# Side-chain swaps in a minibinder against an HTH hxlR-type protein

The target is an HTH hxlR-type domain-containing protein.

Target sequence: MPTNTFQYCGLDVALEVLSGKWKPIILYHLFRNDAIRFTELWRSIPKVTKKVLLEQLKQLENDALIIREETPAFPPEVRYRISEKGRAMGPALEALEQWANTHATGAVEKMKGQKRLLIQAGTLPTEAH

Starting binder: SDVYDKIEKLVEEDEVLSEFERKAVLSFIEKLKEAKSKAEREKILAEQKLYAEDLLGNAEETAKKYYDLLKKNQ

All structures and outcomes here are computed predictions, and none has been tested experimentally.

## Glu47Phe, Leu50Arg and Lys64Phe

In the binder's third helix, Glu47 rests against target Pro75 and Leu50 against target Arg37. Lys64, in the fourth helix, makes no lasting contact. The predicted direction for binding is upward, and this mutant becomes the running best.

Phe47 meets both Phe74 and Pro75 of the target, a nonpolar loop surface that probably suits a ring better than a carboxylate. Arg50 stays against Arg37 despite their like charges and adds a salt bridge to target Glu77. Phe64 stays off the interface. The new contacts are plausible reasons, but no swap is tested alone.

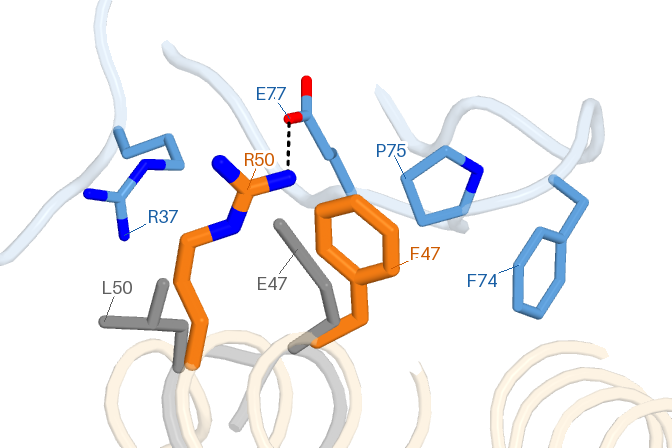
Leu50Arg and Glu47Phe beside target Arg37, Phe74, Pro75 and Glu77, with old side chains gray, new ones orange and target residues blue. In every panel, a dashed line is a polar contact in that particular model; the description keeps to bonds found in a majority of the models.

## Lys6Glu and Glu13Gly

Both positions are in the binder's first helix, without steady target contact. Relative to the running best, the pair strengthens the predicted association, so both swaps carry forward.

Neither new residue engages the target either, so contacts don't explain the gain. An indirect effect on the binder's fold or charge distribution is possible.

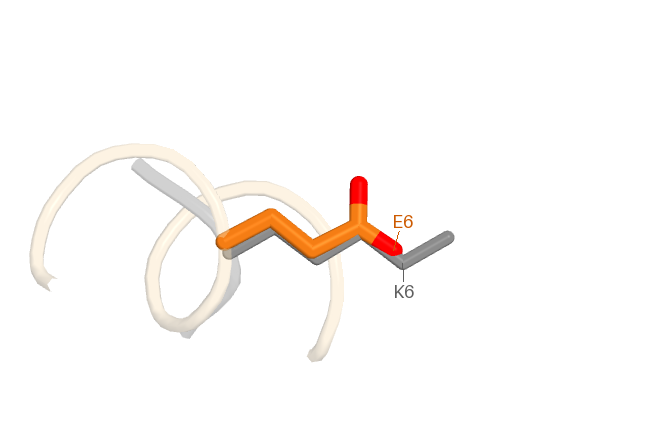
Lys6Glu, with no target residue near enough to be drawn.

## Phe20Arg, Asp54Lys and Leu55Tyr

Phe20, in the binder's second helix, lies against target Glu70, Thr71 and Pro72. In the third helix, Asp54 forms a salt bridge with target Arg37 and hydrogen-bonds to the side chain and backbone of target Thr39, while Leu55 grazes target Arg68 and Val78. Introducing these swaps sharply lowers the predicted affinity.

The mutant cannot be placed reliably on the target. Lysine facing Arg37 would turn attraction into repulsion, though the other swaps may share the blame.

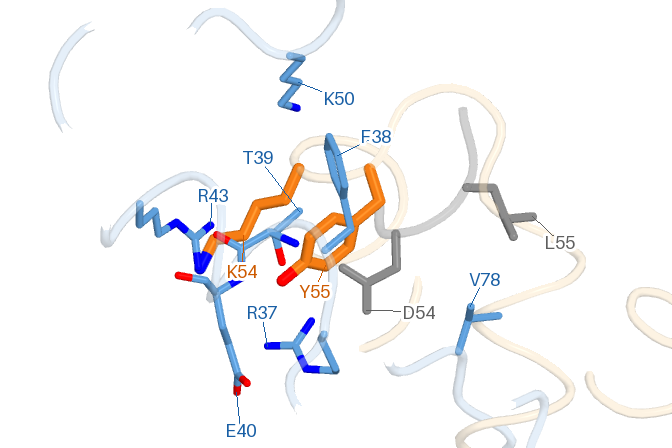
Asp54Lys and Leu55Tyr overlaid on the earlier pose, near target Arg37, Phe38, Thr39 and Val78.

## Glu21Asp

Glu21, in the binder's second helix, sits close to the like-charged target Glu70. As a variant of the running best, Glu21Asp is predicted to be a weaker binder.

Asp21 has no persistent target contact. Leaving a like charge behind might seem helpful, but aspartate also has less reach and suits a helix less well, which may matter more.

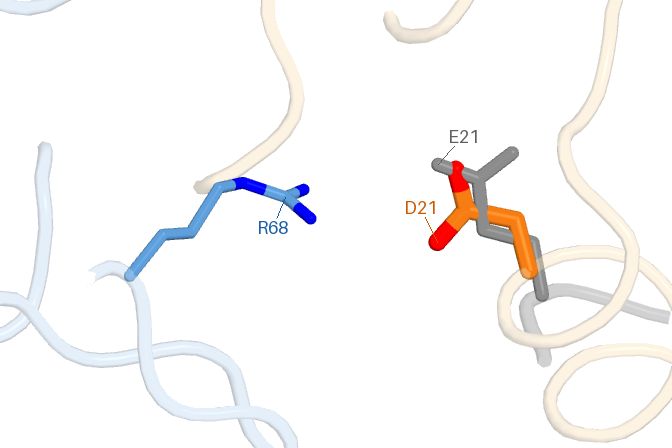
Glu21Asp near target Arg68.

## Ser27Gln

Ser27, in the binder's second helix, just brushes target Phe74 and Pro76. Once the swap is made, the modelled interaction stays about as strong, and the running best keeps its serine.

Gln27 leans on both residues and hydrogen-bonds to the backbone of target Pro72 and Phe74. Binder Ile44 also comes against Phe74. The cost of ordering a flexible side chain and stripping away its water may cancel these gains.

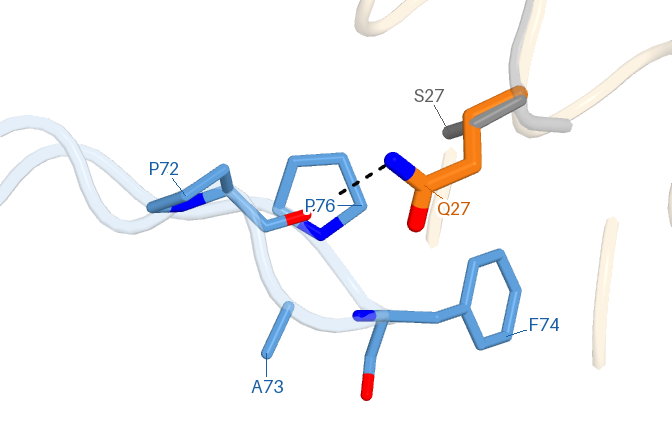
Ser27Gln beside target Pro72, Ala73, Phe74 and Pro76.

## Ser27Glu, Tyr51Phe and Asp54Val

Binder Ser27 skims the target's Phe74 loop, Tyr51 in the third helix covers target Pro76 and Glu77, and Asp54 holds target Arg37 and Thr39. For this combination, predicted binding heads steeply downward.

No trustworthy pose emerges. Valine can make neither the salt bridge nor the side-chain hydrogen bonds of Asp54, making it a likely culprit. The new charge at 27 and the missing hydroxyl at 51 could also contribute.

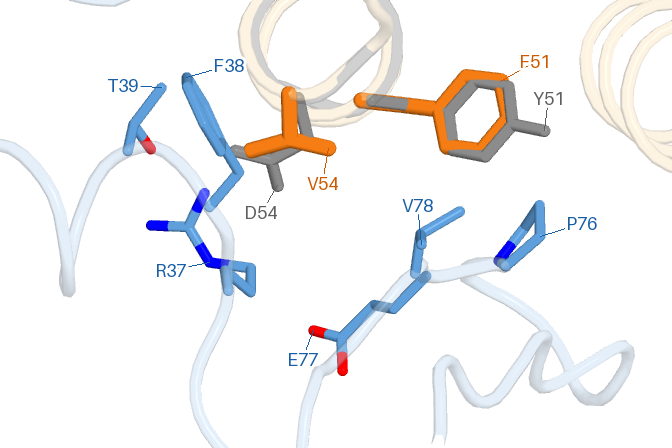
Asp54Val and Tyr51Phe superimposed on the earlier pose, with target Arg37, Thr39, Pro76 and Glu77.

## Phe20Leu and Phe47Met

Binder Phe20 spans target Glu70 to Pro72, and Phe47 sits against target Phe74 and Pro75. Compared with the running best, the pair greatly weakens the predicted association.

Leu20 keeps only Glu70, Met47 retains its partners, and binder Tyr51 loses target Glu77. Both replacements are hydrophobic, which suggests that the breadth and rigidity of a ring matter at one or both sites.

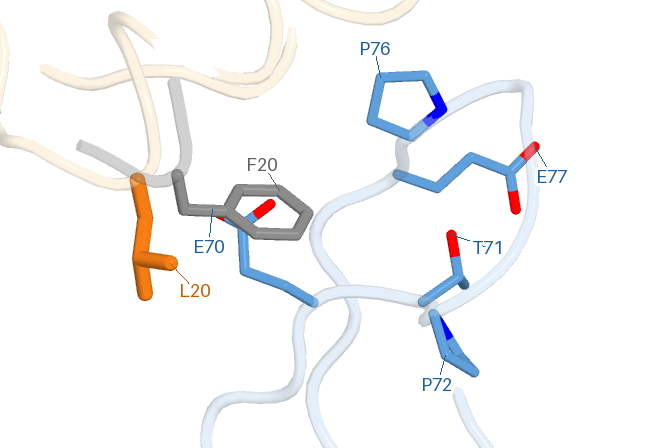
Phe20Leu near target Glu70, Thr71 and Pro72.

## Phe20Tyr and Phe47Tyr

The same binder rings, against target Glu70 to Pro72 and against Phe74 and Pro75, each gain a hydroxyl. These swaps decrease the computed affinity.

Tyr47 keeps the same neighbours. Tyr20 stays on Glu70 and hydrogen-bonds to the Thr71 backbone, but no longer rests on Pro72. The polar bond may be poor compensation for that packing, although a cost from Tyr47 can't be excluded.

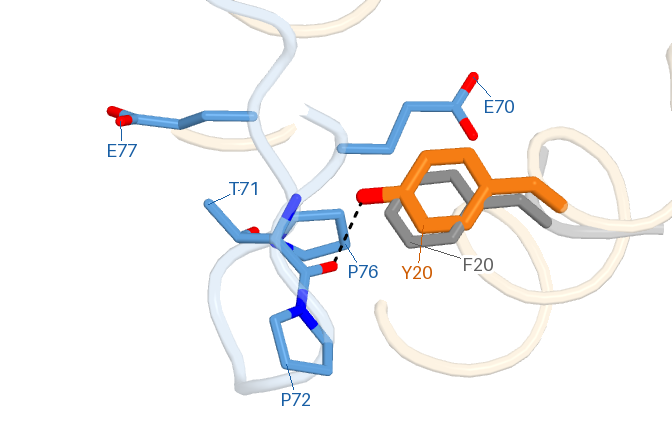
Phe20Tyr alongside target Glu70, Thr71 and Pro72.

## Leu56Gly

Leu56, in the loop after the binder's third helix, presses against target Phe38 and Leu54. This mutant is predicted to be a stronger binder and takes over as the running best.

Gly56 hardly reaches either residue, but Glu60 in the binder's fourth helix gains a salt bridge to target Lys50. Glycine allows backbone angles that other residues disfavor, so it may let the loop turn and bring Glu60 into range.

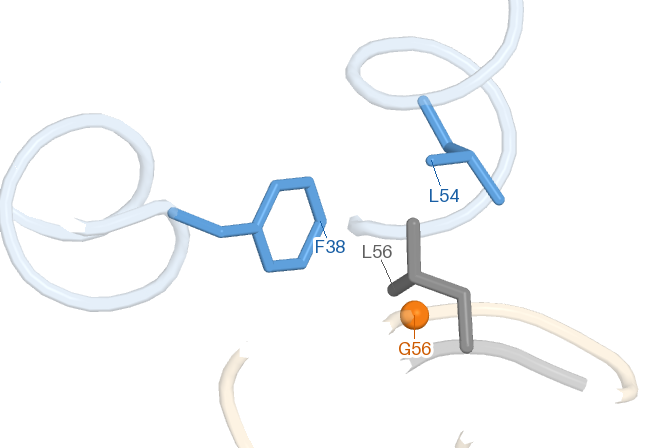
Leu56Gly next to target Phe38 and Leu54.

## Asp54Tyr

Binder Asp54 pairs with target Arg37 and hydrogen-bonds to target Thr39. With tyrosine in its place, the predicted interaction is severely undermined.

The model finds no convincing placement. A bulky neutral ring presumably cannot replace a compact carboxylate here. This single swap isolates the position, and supports the suspicion that losing Asp54 also hurts the lysine and valine mutants.

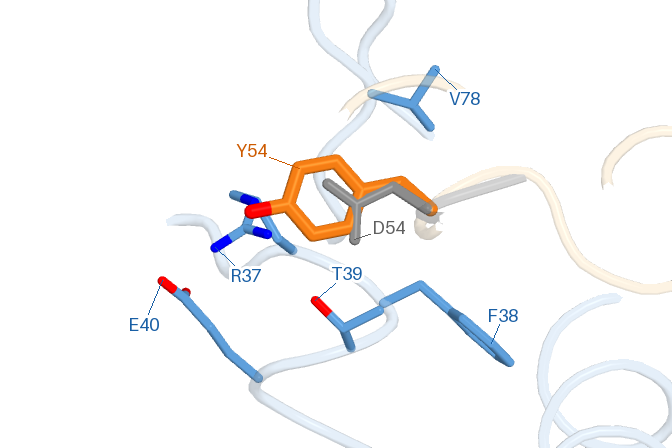
Asp54Tyr laid onto the earlier pose, near target Arg37, Phe38 and Thr39.

## Lys31Met and Phe47Ile

Lys31, in the binder's second helix, lies along target Phe74, while binder Phe47 contacts both Phe74 and Pro75. The expected direction for binding is downward.

Met31 preserves its contact, but Ile47 only grazes the loop. The shorter, branched side chain probably falls short of the surface the ring covers, though Met31 may play a part.

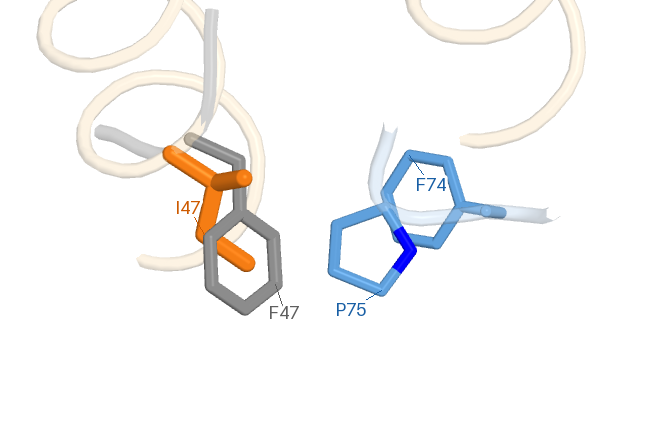
Phe47Ile facing target Phe74 and Pro75.

## Lys31Ala and Arg50Pro

Binder Lys31 touches target Phe74, and Arg50 lies against target Arg37 while bridging to Glu77. Against the running best, these swaps weaken the predicted association by a wide margin.

Ala31 still meets Phe74, but Pro50 loses the bridge and scarcely reaches Arg37. Elsewhere, binder Tyr51 leaves target Pro76 and Glu21 moves away from target Glu70. Binder Phe20 picks up target Pro76 and Val78, and Ser27 settles against Phe74. This reshuffling is consistent with proline distorting the third helix.

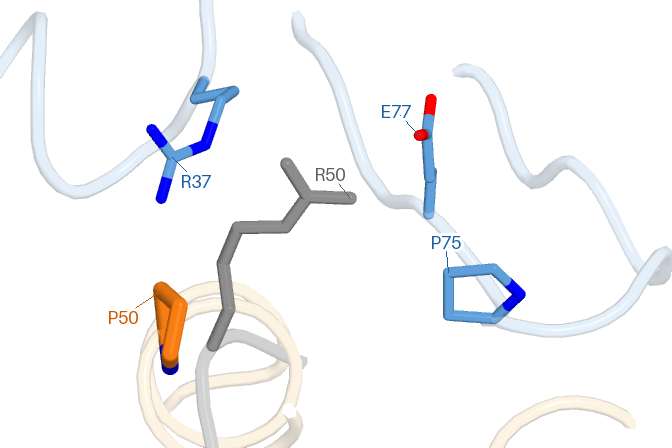
Arg50Pro with target Arg37, Pro75 and Glu77.

## Ile44Met, Arg50Met and Glu60Ala

Ile44, in the binder's third helix, contacts target Phe74. Binder Arg50 and Glu60 form salt bridges with target Glu77 and Lys50, respectively. Making these swaps cuts the predicted affinity drastically.

The binder's position becomes uncertain. Neither methionine nor alanine can form a salt bridge, so the lost charge pairing is a likely cause, with the share of Ile44Met unknown.

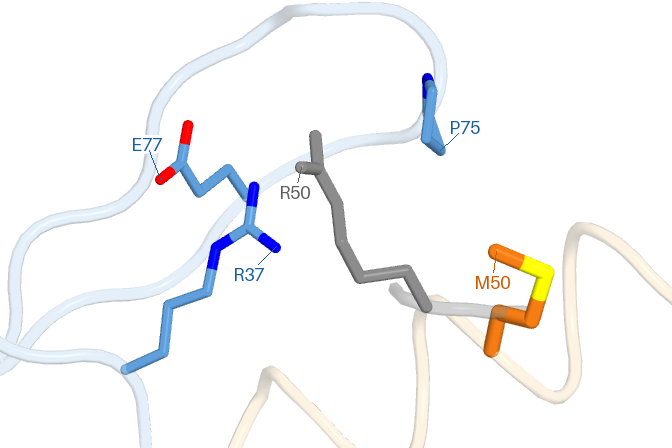
Arg50Met near target Arg37, Pro75 and Glu77.

## Phe20Leu and Arg50Glu

Binder Phe20 covers target Glu70 to Pro72, and Arg50 sits by target Arg37 and Glu77. This variant is expected to bind more weakly than the running best.

Leu20 has only a glancing contact with Glu70. Glu50 could in principle pair with Arg37, but it merely brushes it and gives up the bridge to Glu77. Binder Tyr51 also loses Glu77, while Asp54 gains target Phe38. Either swap could account for the decline.

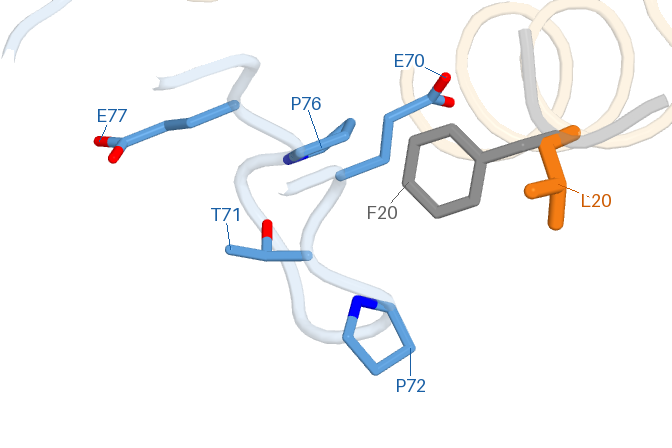
Phe20Leu beside target Glu70, Thr71 and Pro72.

## Phe47Tyr, Tyr51Arg and Glu60Ser

Binder Phe47 rests on target Phe74 and Pro75, Tyr51 now spans target Pro76 to Val78, and Glu60 pairs with target Lys50. Once these swaps are in, the modelled interaction suffers badly.

No dependable pose is found. Arginine is probably a poor substitute for a ring over proline and valine, and serine cannot keep the salt bridge, but the effects can't be separated.

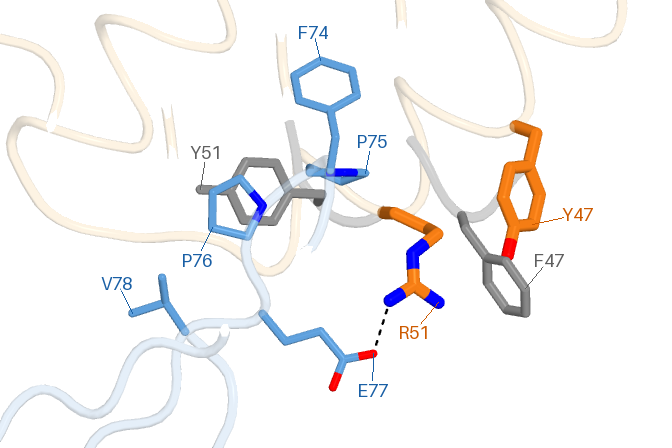
Tyr51Arg and Phe47Tyr along target Phe74 to Val78.

## Lys31Ala, Glu60Ser and Lys71Ala

Binder Lys31 contacts target Phe74 and Glu60 bridges to target Lys50. Lys71, in the fourth helix, has no steady target partner. Predicted binding moves sharply downward.

The model cannot settle on a placement. Every mutant that replaces Glu60 shares this problem, hinting that its bridge matters, although each also carries other swaps.

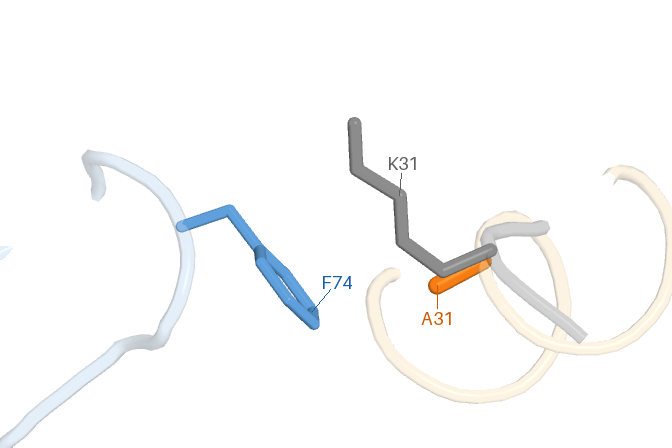
Lys31Ala overlaid on the earlier pose beside target Phe74.

## Phe20Trp, Glu21Thr and Ile44Thr

Binder Phe20 lies on target Glu70 to Pro72, and Ile44 on target Phe74. Glu21, still near Glu70, now forms a salt bridge with target Arg68. Relative to the running best, this set weakens the computed association.

Trp20 keeps only Glu70 despite its size, Thr21 loses touch with the target, and Thr44 only skims Phe74. Each site gives something up, so the loss may be shared.

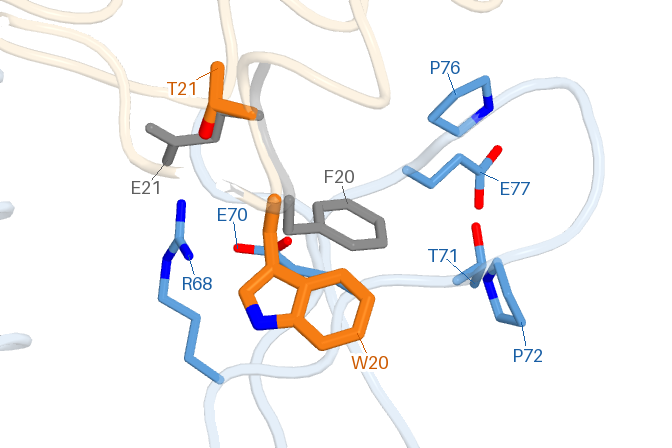
Phe20Trp and Glu21Thr near target Arg68, Glu70, Thr71 and Pro72.

## Tyr51His

Binder Tyr51 stretches across target Pro76, Glu77 and Val78. Introducing histidine lowers the predicted affinity.

His51 retains only Pro76, and the bridge from binder Glu60 to target Lys50 disappears too. The smaller, more polar ring seems unable to cover this stretch, perhaps letting the binder shift.

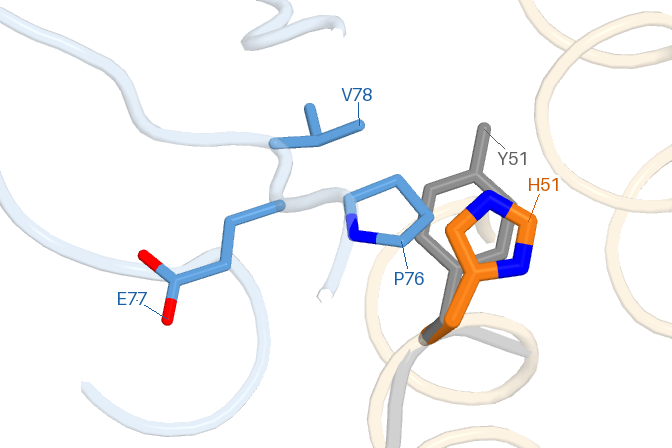
Tyr51His against target Pro76, Glu77 and Val78.

## Ser27Asp and Gly56Ser

Binder Ser27 lightly touches target Phe74 and Pro76, and Gly56 does the same with target Phe38 and Leu54. The double mutant is predicted to be the weaker binder.

Asp27 grazes target Pro72 and Phe74, while Ser56 rests against target Leu54. As with leucine at 56, more contact need not help, perhaps because the loop prefers glycine's freedom. A charge beside the nonpolar Phe74 loop could also be responsible.

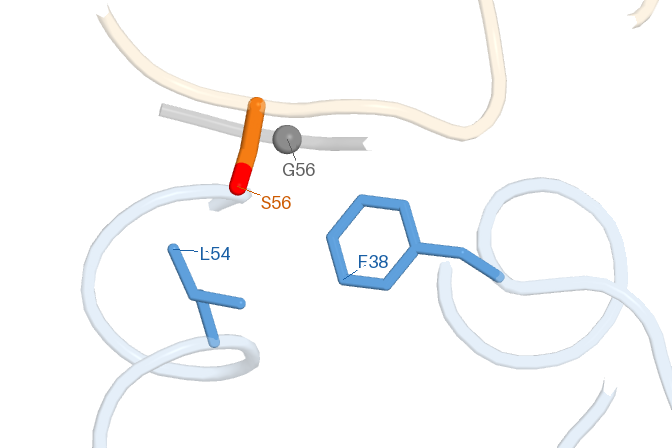
Gly56Ser next to target Phe38 and Leu54.

## The resulting design

The overall best carries Lys6Glu, Glu13Gly, Glu47Phe, Leu50Arg, Leu56Gly and Lys64Phe. It is predicted to bind far better than the starting binder, with a confidently modelled interface.

Final binder: SDVYDEIEKLVEGDEVLSEFERKAVLSFIEKLKEAKSKAEREKILAFQKRYAEDLGGNAEETAFKYYDLLKKNQ

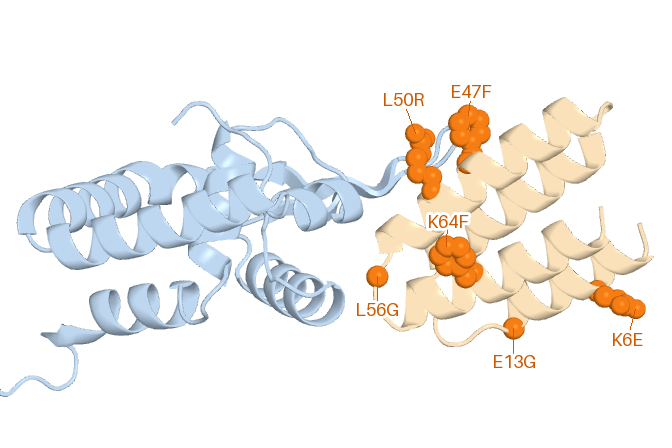
The final complex, with the target pale blue, the binder pale orange and side chains that differ from the start as orange spheres.

## What this target wants from a binder

The predictions favor aromatic cover along the target's Glu70 to Val78 stretch. That means binder Phe20 against Glu70 to Pro72, Phe47 against Phe74 and Pro75, and Tyr51 across Pro76 to Val78. Binder Ala24, Phe28, Lys31 and Ile44 complete the packing around Phe74 and Pro76.

They also favor matched charges, most clearly a compact acid at binder position 54 for target Arg37 and Thr39. Binder Arg50 pairs with target Glu77, Glu21 with target Arg68, and Glu60 with target Lys50, apparently helped by glycine at binder position 56. The evidence for Arg50 and Glu60 comes from combined swaps and is less certain.

The models argue against replacing Asp54, shortening Glu21, shrinking or enlarging the favored rings, and putting proline in the third helix. Extra contact alone is a poor guide: glutamine at 27 adds hydrogen bonds for no predicted gain, while removing the side chain at 56 improves predicted binding.